Target, a LytTr DNA-binding domain protein from Bacillota: MPLEDGVELLDYDEVVRIYSEDKKILLDTINATYTTRLKLYELEERLGDLQFIAISRSEIINLNYVKRLDLSFTGTIAVEFKNGATSYVARRHLKNFKKALGL

Starting binder, a nanobody numbered sequentially along its chain: QVQLVESGGGLVQAGGSLRLSCAASGSNTIIADMGWYRQAPGKQRELVAAILITGKTNYADSVKGRFTLSRDNAKNTVYLQMNSLKPEDTAVYYCNVEQSPEYWGQGTQVTVSS

The target site centers on strand K67–D70, flanked by V66, L71 and S72, with helical L63–Y65 and L101 and loop residue K82 nearby. All structures and outcomes here come from computer prediction, not measurement. Each variant is compared with the parent, the best design so far. Substitutions are in the binder, and target residues are marked as such.

## Variant 1

Will T29M with I53Y let the binder engage the target more strongly? In CDR1, T29 touches target L71 and S72, bonding backbone to backbone with L71. In CDR2, I53 meets target V66, R68, L69 and L101.

Result: No, far less strongly, by prediction. No reliable pose emerges. Either larger side chain might crowd the interface.

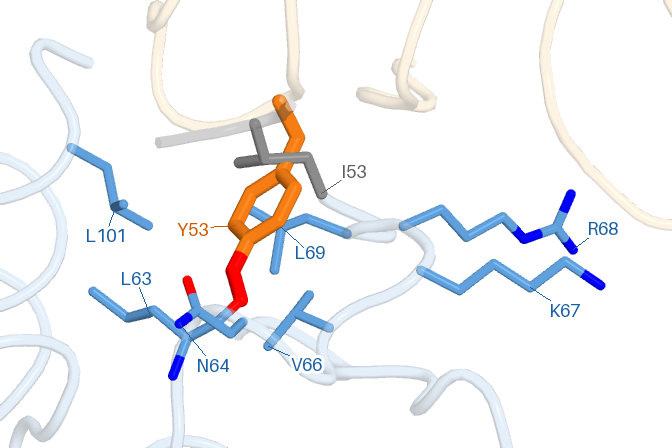
I53Y near target V66, L69 and L101, with the old side chain gray, the new one orange and target residues blue. Dashes in these pictures mark polar contacts in a single prediction; the discussion ignores those that don't recur across predictions.

## Variant 2

Is I30D with D33E worth pursuing for binding? I30 lies against target R68 and D70, while D33 forms a salt bridge with target K82.

Result: No, predicted binding is much worse. The model cannot place this binder convincingly. Repulsion from target D70 is a possible, unisolated cause.

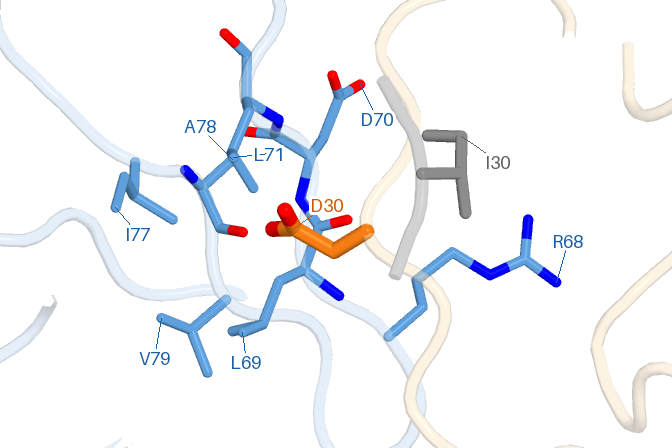
I30D beside target R68 and D70, with the variant laid onto the earlier pose.

## Variant 3

What are I31Y and D33E likely to do to binding? I31 touches target L71 and makes a backbone hydrogen bond with target L69; D33 pairs with target K82.

Result: Likely enhance it, and both are kept. Y31 rests against target R68, while E33 has no lasting contact. The pose shifts, and N28 replaces T29 as backbone partner of target L71. This new strand alignment may explain the gain, though neither substitution is isolated.

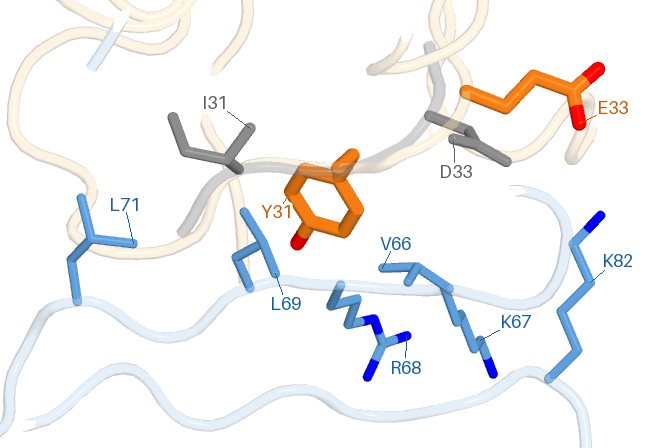
I31Y and D33E with target R68, L69, L71 and K82.

## Variant 4

Will Y31I with A32I strengthen engagement? Y31 contacts target R68. A32 sits against target V66 and K67, hydrogen-bonding to the K67 backbone.

Result: No, predicted engagement is far weaker. No dependable pose appears. A branched residue at 32 may obstruct strand pairing, but losing tyrosine could also matter.

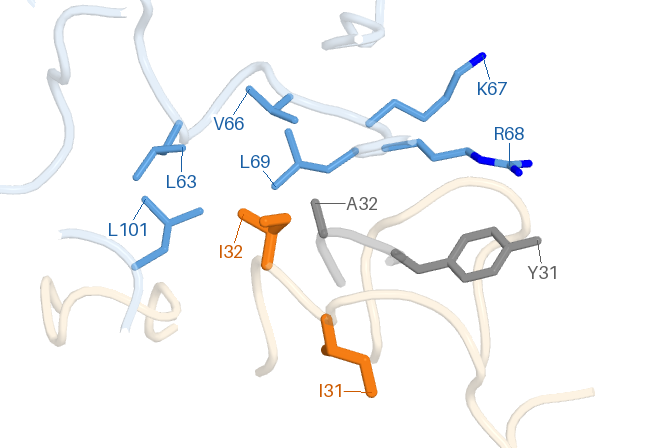
A32I and Y31I near target V66, K67 and R68.

## Variant 5

Is A32D worth pursuing? It replaces the alanine beside target V66 and K67 with an acid.

Result: No, modelled binding is much worse. D32 touches target R68 instead, losing the backbone bond, and contacts made by Y31, I53 and E98 disappear. This parent seems unable to accommodate the charge there.

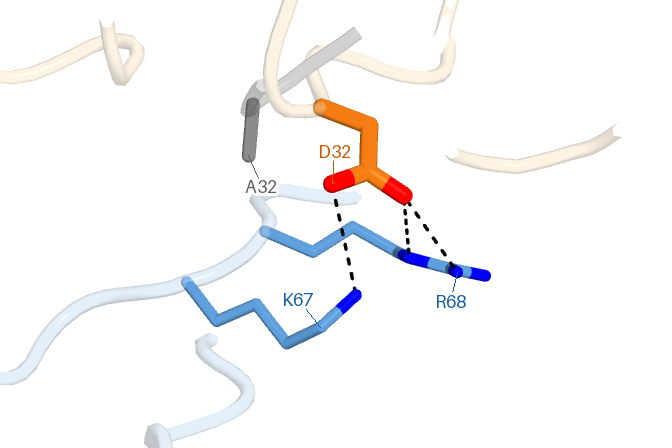
A32D with target K67 and R68, the old binder laid onto the new pose.

## Variant 6

What is E98L likely to do to binding? In CDR3, E98 touches target K67 and forms a salt bridge with target R68.

Result: Likely nothing. L98 makes no persistent contact, and Y31 leaves target R68. The salt bridge appears dispensable, perhaps because water competes for the charges.

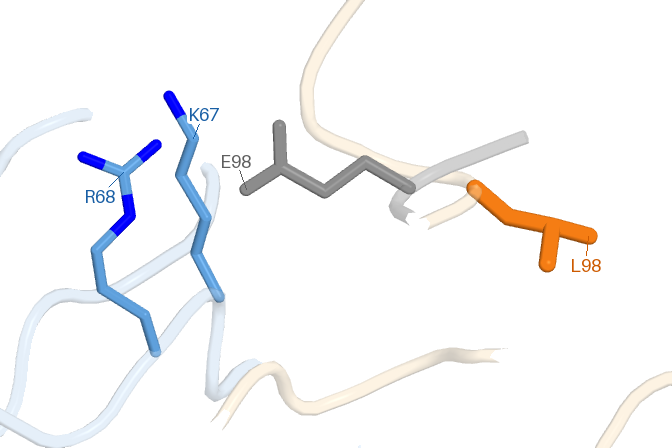
E98L near target K67 and R68.

## Variant 7

Will L52V strengthen engagement? L52, in CDR2, only grazes target N64.

Result: No, predicted strength is about the same. V52 has no regular partner, while N28 adds contact with target L71. Leucine probably contributes little here.

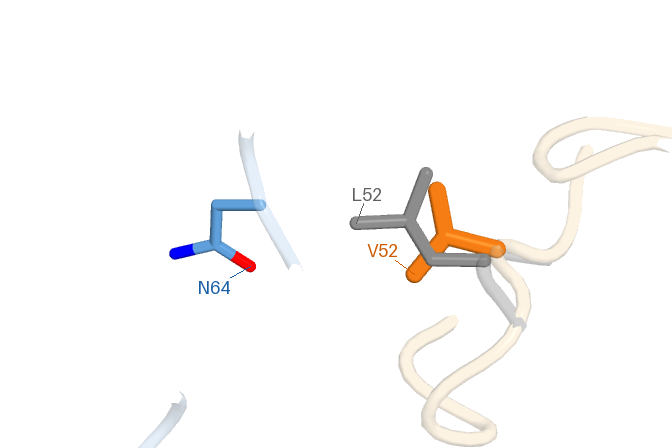
L52V near target N64.

## Variant 8

Is L52R worth pursuing? It puts a long, positive side chain where leucine brushes target N64.

Result: Yes, it is predicted to bind better and joins the parent. R52 lies against target N64 and hydrogen-bonds to the backbone of target L63, N64 and V66. Arginine suits the carbonyls exposed at a helix end, which apparently outweighs the like charge of nearby target K82.

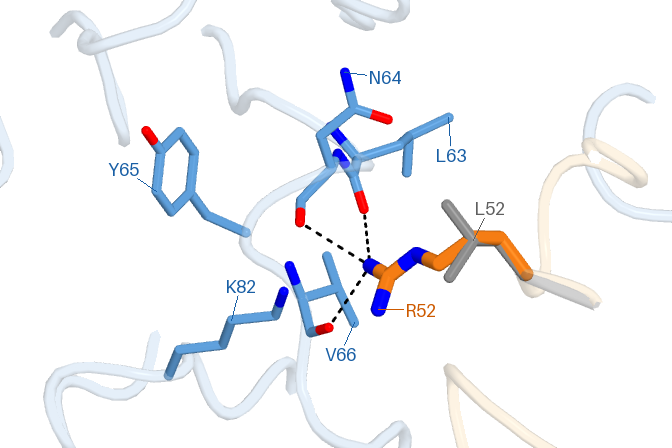
L52R with target L63, N64, V66 and K82.

## Variant 9

What is A32D likely to do with R52 present? A32 still contacts target V66 and K67, including the backbone bond.

Result: Likely nothing to binding. D32 preserves those contacts and adds a salt bridge to target K82, while I53 loses target L101. Unlike in variant 5, the acid is tolerated, possibly because R52 steadies the pose.

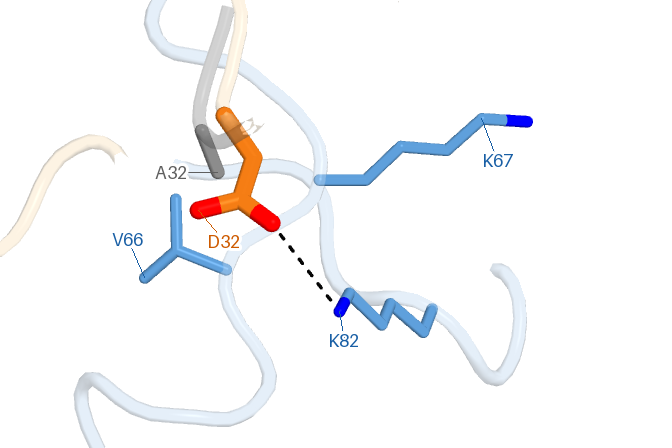
A32D with target V66, K67 and K82.

## Variant 10

Will Y31Q with R52K strengthen engagement? Y31 leans on target R68, and R52 bonds to the target backbone around N64.

Result: No, it is predicted to weaken. Q31 only skims target K67 and R68, K52 lacks arginine's hydrogen bonds, and E98 loses its salt bridge. Positive charge alone may be insufficient at 52, though the missing ring could also contribute.

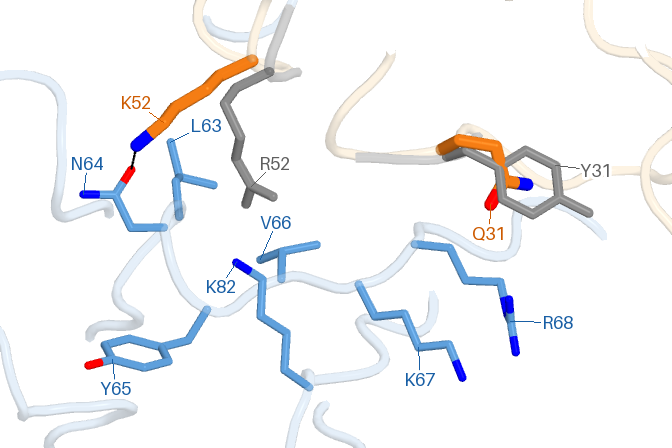
R52K and Y31Q near target N64, K67 and R68.

## Variant 11

Is N28A with R52S worth pursuing? N28 bonds to the backbone of target L71 and touches target S72; R52 engages target L63, N64 and V66.

Result: No, computed binding is far worse. Neither new residue holds a contact, and CDR1 slips back, with T29 again pairing with target L71. Both substitutions may loosen the alignment.

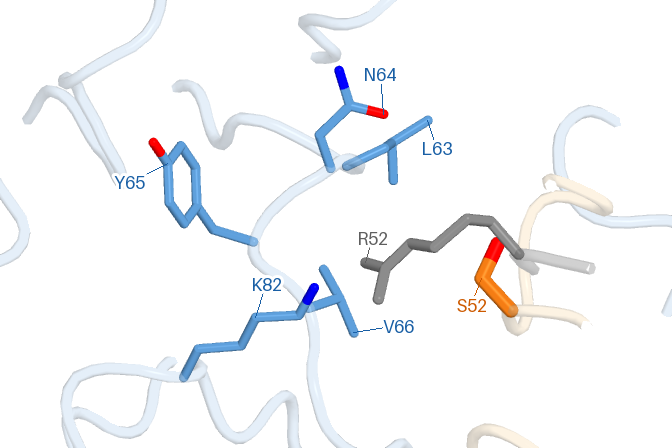
R52S near target L63, N64 and V66.

## Variant 12

What are N28Q and I53L likely to do to binding? N28 meets target L71 and S72, and I53 meets target L69 and L101.

Result: Likely nothing. Q28 retains the backbone bond and lies against both target residues, while L53 adds target V66. Similar chemistry seems to do a similar job.

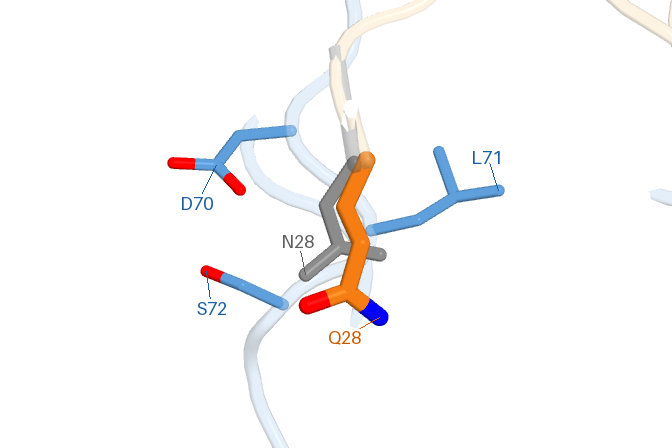
N28Q beside target L71 and S72.

## Variant 13

Will E98G strengthen engagement? E98 contacts target K67 and R68, forming a salt bridge with the latter.

Result: No, modelled strength stays about level. G98 has no stable contact, but backbone hydrogen bonds appear from binder S100 to target K67 and binder A74 to target G102. These may offset any loss.

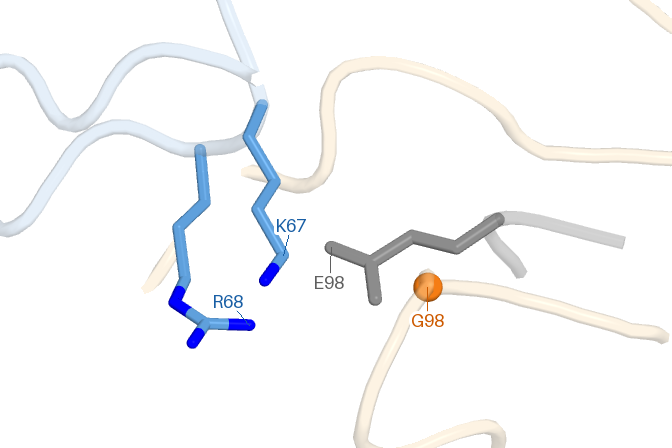
E98G near target K67 and R68.

## Variant 14

Are A32D and E98G worth pursuing together? A32 adjoins target V66 and K67; E98 contacts target K67 and R68.

Result: Yes, predicted binding improves, and both are kept. D32 retains the backbone bond and bridges to target K82. G98 stays clear, while S100 bonds to target K67 and I53 gains target V66. Each substitution alone is neutral in this parent, so they appear to cooperate, perhaps because removing one acid helps the other settle.

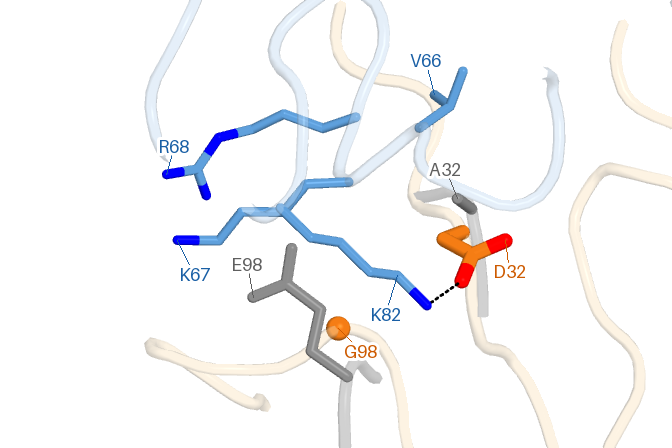
A32D and E98G with target V66, K67, R68 and K82.

## Variant 15

What is D32E likely to do to binding? D32 touches target V66 and K67, bonds to the K67 backbone and pairs with target K82.

Result: Likely diminish it greatly. E32 keeps all these interactions, and I53 loses target V66. The contacts hardly explain so large a drop; the extra length may strain the fit.

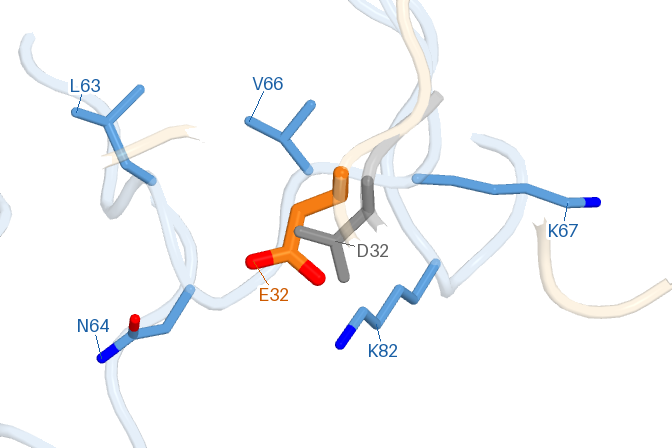
D32E with target V66, K67 and K82.

## Variant 16

Will T29S strengthen engagement? T29 rests against target R68.

Result: No, predicted strength is essentially unchanged. S29 adds a hydrogen bond to target R68, while I30 loses side contact with target L69, possibly an even trade.

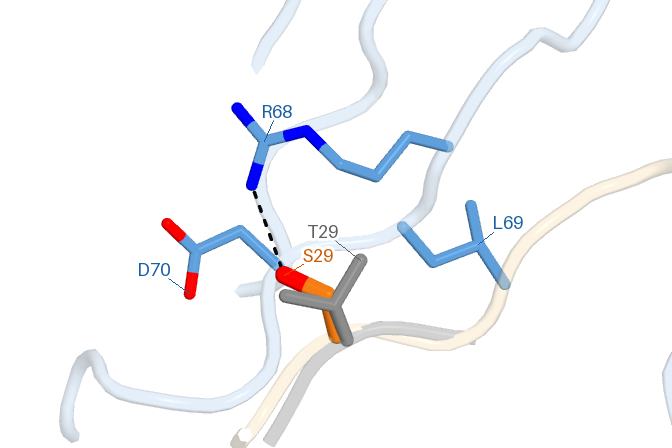
T29S near target R68 and L69.

## What the target favors

The best design is variant 14, carrying I31Y, A32D, D33E, L52R and E98G, and it is predicted to bind far better than the start.

Final sequence: QVQLVESGGGLVQAGGSLRLSCAASGSNTIYDEMGWYRQAPGKQRELVAAIRITGKTNYADSVKGRFTLSRDNAKNTVYLQMNSLKPEDTAVYYCNVGQSPEYWGQGTQVTVSS

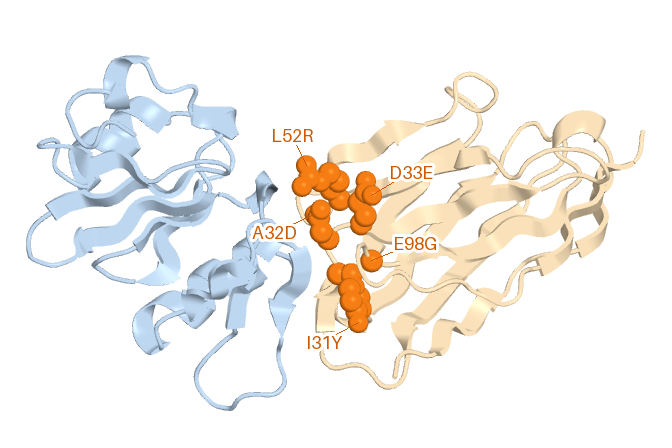
The final complex, target pale blue and binder pale orange, with side chains that differ from the start as orange spheres.

The predictions favor CDR1 running along the target strand, with binder residues 28, 30 and 32 pairing through their backbones with target L71, L69 and K67. Position 28 accepts asparagine or glutamine, and 29 threonine or serine. The best design keeps hydrophobic I30 against target L69 and L71, and aromatic Y31 against target R68, though neither is tested alone.

In CDR2, they favor arginine at 52 for the target backbone near N64, and isoleucine or leucine at 53 for the hydrophobic patch around target L69. Binder T54 and framework N73 add untested contacts near target L63 and L101, respectively. Aspartate at 32 reaches target K82, but helps only in the design with both R52 and G98.

The predictions disfavor glutamate at 32, and aspartate there with leucine at 52. Paired substitutions also warn against bulk at 29 or 53, acid at 30, isoleucine at 32, and lysine or serine at 52. An added salt bridge alone is no guarantee of better predicted binding.